A tyrosine on a helix of the target, a DUF1828 domain-containing protein from Lactobacillaceae, offers a binder both an aromatic ring and a hydrogen-bonding hydroxyl. The site around it is addressed here by an 85-residue, three-helix minibinder. All structures and outcomes come from computation, not from experiment.

Target sequence: MLLDNYSHWLRSQYRIKNLDTSDEVTTPFVNTIGDNIRIYVIPLDKSHIEISDDGITLQDLSLQGIDMSSSTRKNLLDMIKIDFKIDQKEDTLFVHGDVRDFPLLKQNFLSAIIRINDITNTKRPNIESLFFEEVYNYFDENDFGGLRNHPFNGNSGVPHFVNYVIPAKSSKPTRMIDLQNKLSFNQMMYSAYKFEDIQKNTLLSSGNPTKKITYSIIYNDEEDNPSTNSLKIAQQAHIDLFAWKNKEKILSLR

Starting binder: SGGWYDRFVQELLDVMDEYKDDLEKPLPVFLQFVKNFLDEVANADDLTDDQKKQVAKFVRSVKDFTERMLKIDIADQQAERRRRQ

That tyrosine is Tyr193, and it faces the binder's helix 3. Each step makes a replacement in the template, meaning the best design so far.

Q: What follows from M16T, in the binder's helix 1?

A: The variant is expected to be a stronger binder and becomes the template. Met16 lies against target Phe185 and Asn186, whereas Thr16 makes a backbone hydrogen bond to Asn186. Binder Leu12 and Tyr19 gain backbone hydrogen bonds to target Asn186 and Asn229, respectively. Leu12 also meets target Tyr190, while binder Lys57 leaves target Ser156. The smaller side chain may let helix 1 settle more favorably.

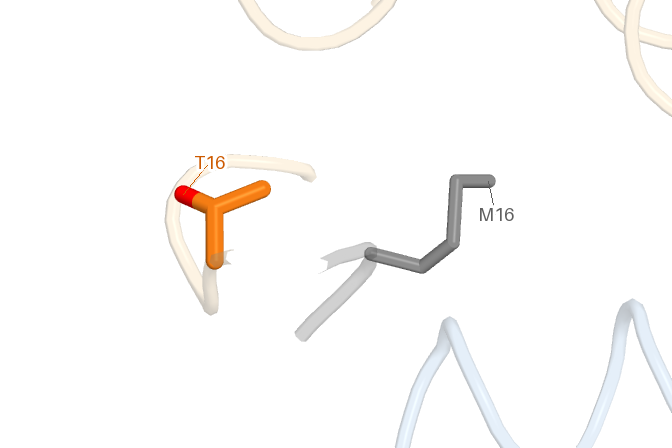
M16T, with the old binder overlaid on the new pose, the old side chain gray and the new one orange; target residues, blue in close-ups, are too distant to appear here. Here and below, any dashes link polar atoms that lie close in one sampled model; a bond that most other predictions lack is treated as absent in the text.

Q: How does L70E, in helix 3, compare with the template?

A: A weaker binder is expected. Leu70 rests on target Phe185 and Met189, but the glutamate finds no lasting partner. The pose shifts, bringing binder Pro26 and Leu27 onto Phe185 and taking Leu23 off it. A charge is probably a poor match for this hydrophobic patch.

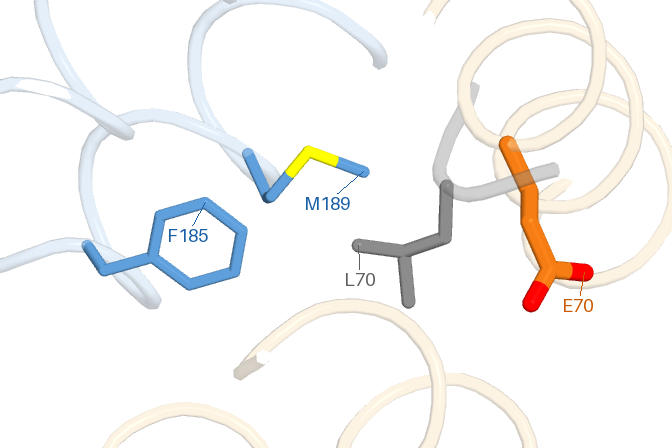
L70E beside target Phe185 and Met189.

Q: T16I puts a nonpolar branched side chain in helix 1. What is the effect?

A: This design is expected to be a weaker binder, so Thr16 stays. Ile16 leans on target Phe185 and Asn186, as methionine does, and the backbone hydrogen bonds from binder positions 12, 16 and 19 disappear. Taken together, the three residues suggest that this position prefers something small or polar.

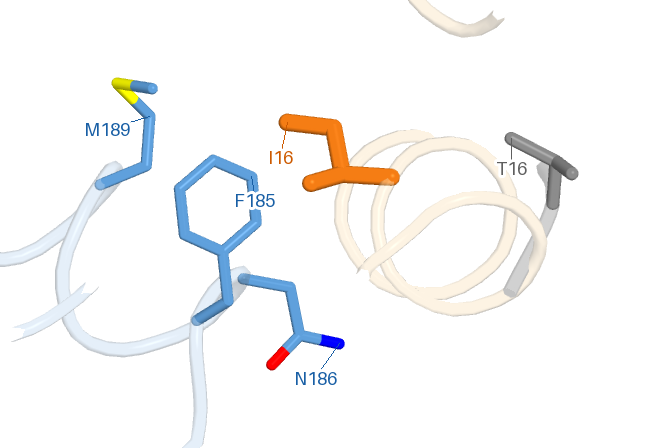
T16I with target Phe185, Asn186 and Met189, the old binder overlaid on the new pose.

Q: What happens with V62E, in helix 3?

A: It is expected to be a much weaker binder. Val62 sits against target Tyr193, and with glutamate there the binder cannot be placed reliably. The likely cost is burying a carboxylate against the ring with nothing to make up for its lost water.

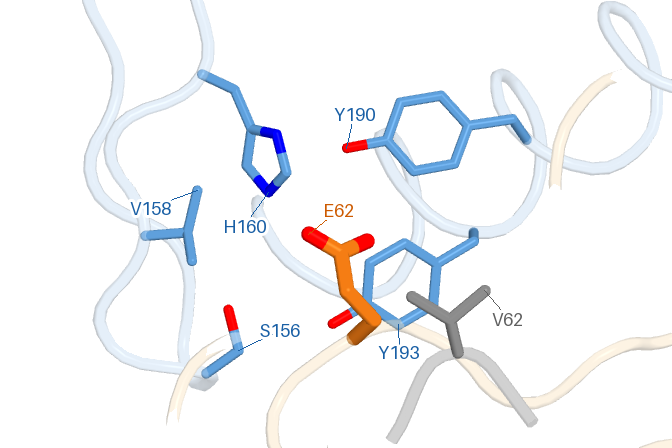
V62E overlaid on the template's pose, near target Ser156, Val158, His160, Tyr190 and Tyr193.

Q: V9M lengthens a side chain in helix 1. How does it fare?

A: The expectation is a much weaker binder. Both residues touch target Tyr190, but binder Leu12 loses its hold on Tyr190 and Asn186, and Tyr19 loses its bond to target Asn229. Gains elsewhere, including a salt bridge from binder Asp73 to target Lys232, do not compensate. The extra bulk may disturb the seating of helix 1.

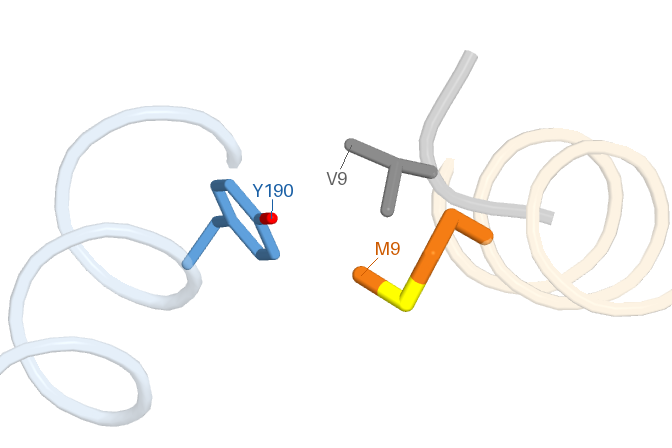
V9M next to target Tyr190.

Q: What does L23P do in helix 2?

A: It is expected to give a weaker binder. Leu23 contacts target Phe185 and Asn229, and proline keeps neither contact. The hydrogen bond from binder Asp73 to target Gln236 also goes. Proline lacks leucine's reach and may also strain the local backbone.

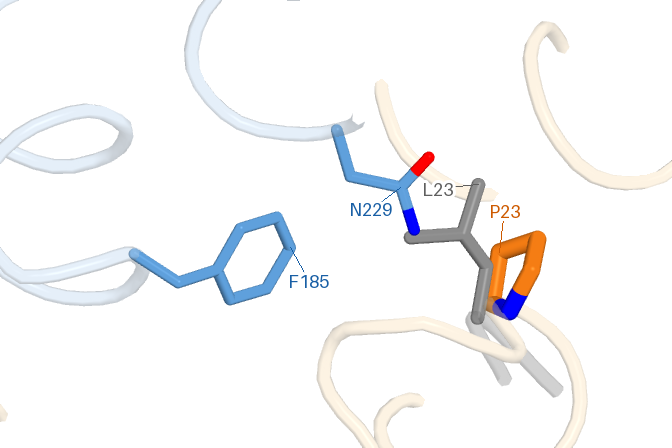
L23P with target Phe185 and Asn229.

Q: And V15M, in helix 1?

A: Predicted binding is about the same, and the template is kept. Val15 only grazes target Asn186, while Met15 forms a backbone hydrogen bond to it. Binder Tyr19 loses its bond to target Asn229, so gain and loss may cancel.

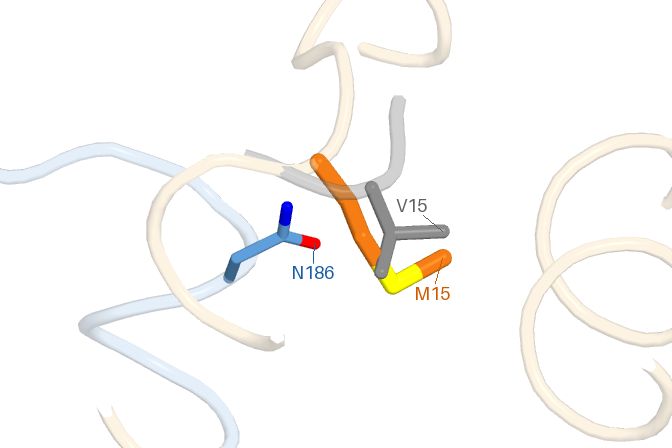
V15M beside target Asn186.

Q: Where does P26L, in helix 2, leave the design?

A: It is expected to be a stronger binder, and M16T+P26L becomes the template. Pro26 has no persistent target contact, and Leu26 just brushes target Phe185. Binder Thr16 now nestles against Phe185 and Asn186, and Asp17 against Asn186, although the backbone hydrogen bonds from binder Leu12, Tyr19 and Lys20 are lost. Those bonds therefore seem dispensable. Removing proline may steady helix 2 and improve the packing nearby.

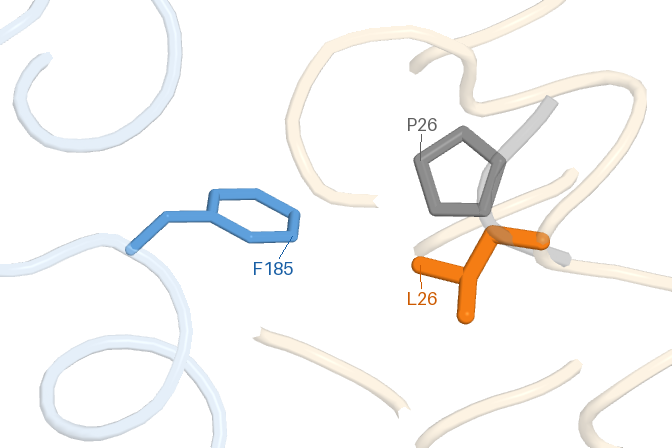
P26L near target Phe185.

Q: E80Q removes a charge near the end of helix 3. What results?

A: The variant is expected to bind about as well as the template, which stays. Neither residue engages the target consistently, so this charge appears to matter little.

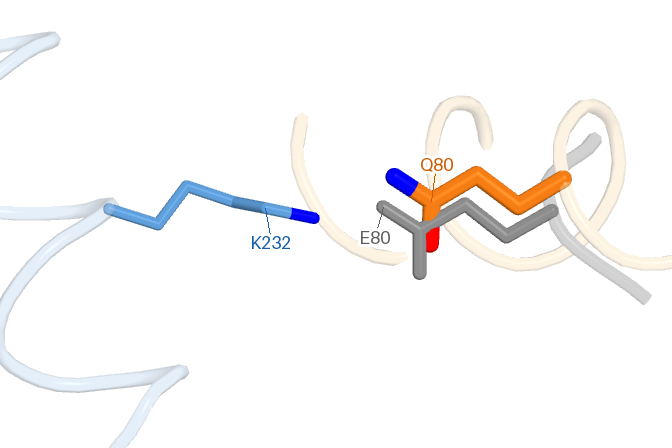
E80Q with target Lys232.

Q: What comes of shortening a helix 1 side chain with L12V?

A: Neither a stronger nor a weaker binder is expected, and Leu12 is retained. Leucine touches target Tyr190 and valine does not, which suggests that this contact is peripheral.

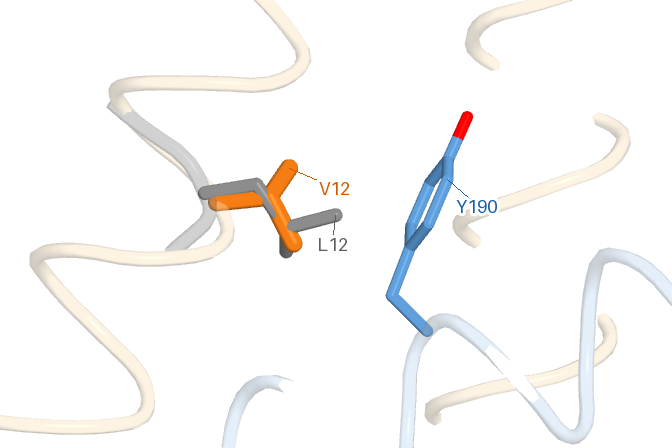
L12V near target Tyr190.

Q: V9F brings an aromatic ring into helix 1. How does it compare?

A: A much weaker binder is expected. Phe9 meets target Tyr190 just as Val9 does, and binder Thr16 loses target Phe185, a change too modest to explain the drop alone. Since methionine also fares badly, the space at position 9 probably suits only a compact side chain.

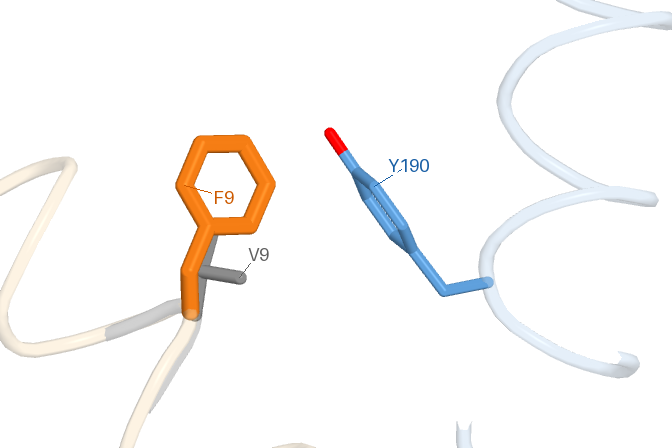
V9F next to target Tyr190.

Q: What is the effect of L13Q, a turn further along helix 1?

A: This replacement is expected to make a weaker binder. Leu13 lies across target Asn186 and Gln187, with a backbone hydrogen bond to Asn186. Gln13 keeps only the packing against Asn186. Polar target residues have surfaces to pack against too, and leucine seems to fit them better.

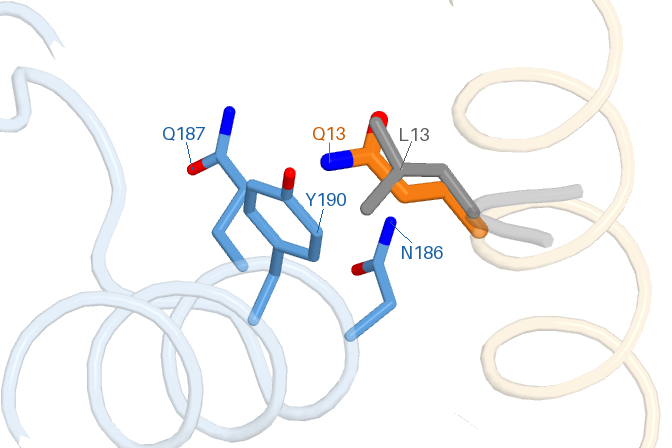
L13Q among target Asn186, Gln187 and Tyr190.

Q: How does the design respond to F65Q, in helix 3?

A: It is expected to be a far weaker binder. Phe65 covers target Ala192, Tyr193 and Glu196, whereas the glutamine variant yields no dependable pose. A flexible amide presumably cannot replace the ring's broad nonpolar surface.

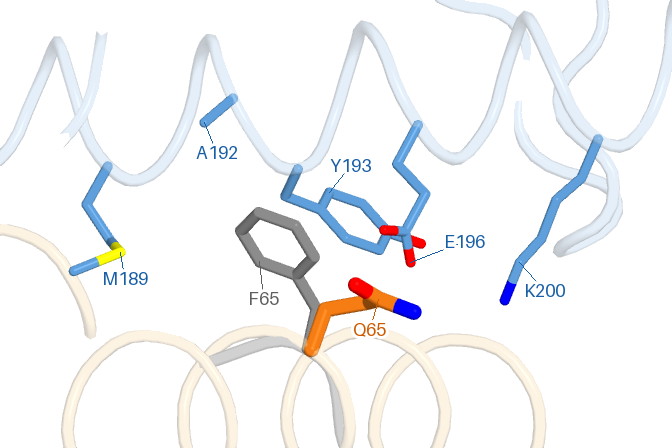
F65Q overlaid on the template's pose, with target Met189, Ala192, Tyr193, Glu196 and Lys200.

Q: What about S61D, also in helix 3?

A: The result is expected to be a much weaker binder. Ser61 both touches target Tyr193 and hydrogen-bonds to it. Asp61 instead meets target Ser156 in a shifted pose. Aspartate may be too large or too costly to bury, and nearby target Asp197 could repel it.

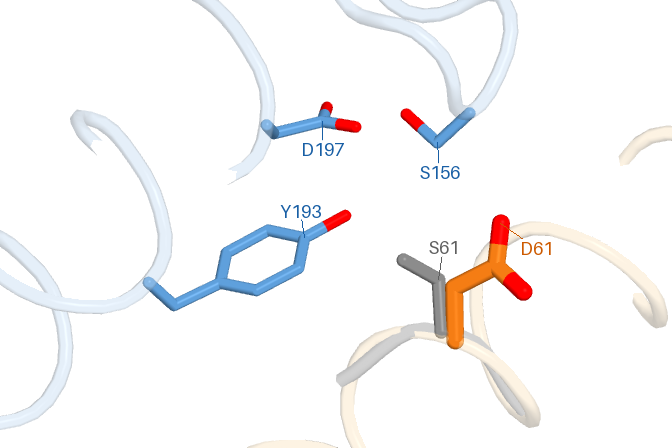
S61D with target Ser156, Tyr193 and Asp197.

Q: E80L makes the end of helix 3 more hydrophobic. What does that do?

A: Expected binding is essentially unchanged, and the template stands. Like glutamate and glutamine, leucine forms no stable target contact here.

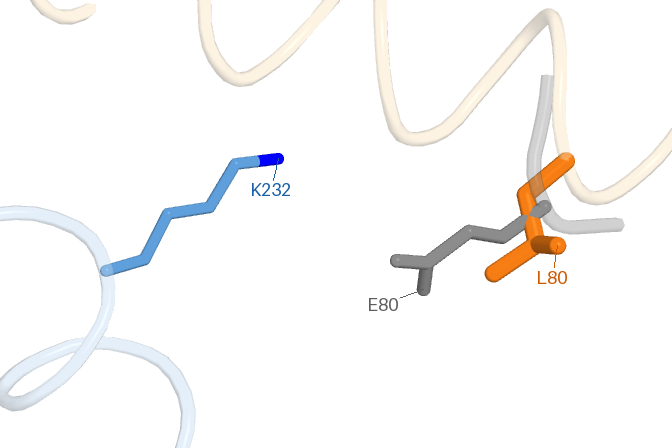
E80L with target Lys232.

The best design overall is M16T+P26L. It is expected to be a much stronger binder than the start, and its interface is predicted with confidence.

Final binder: SGGWYDRFVQELLDVTDEYKDDLEKLLPVFLQFVKNFLDEVANADDLTDDQKKQVAKFVRSVKDFTERMLKIDIADQQAERRRRQ

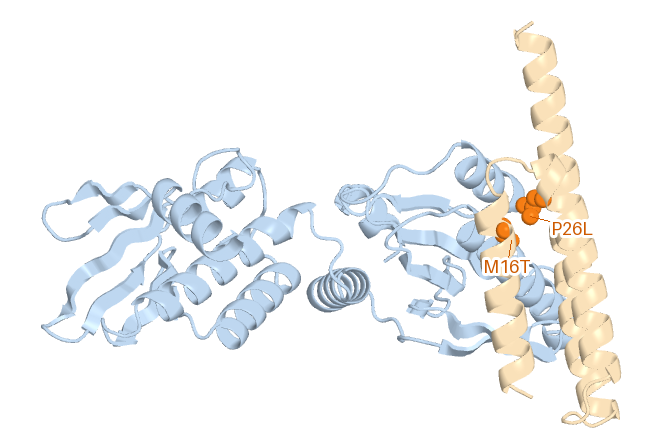
The final complex, with the target pale blue, the binder pale orange and the side chains that differ from the start as orange spheres.

The predictions favor a binder that surrounds target Tyr193 with a small hydrogen-bonding residue at position 61, a compact hydrophobic one at 62 and an aromatic ring at 65. Binder Phe58 adds packing, Arg68 forms a salt bridge with target Glu196, and Asp73 hydrogen-bonds to target Gln236, though no step replaces these. Along target Asn186, Gln187 and Tyr190, helix 1 does best with valine at 9, leucine at 13 and a small polar threonine at 16. The target's Phe185 and Met189 patch favors leucines at binder positions 23 and 70, with another nearby at 26.

Binder positions 12, 15 and 80 tolerate the replacements tried. The predictions disfavor negative charge at 61, 62 or 70, glutamine at 13 or 65, larger hydrophobic residues at 9 or 16, and proline at 23 or 26.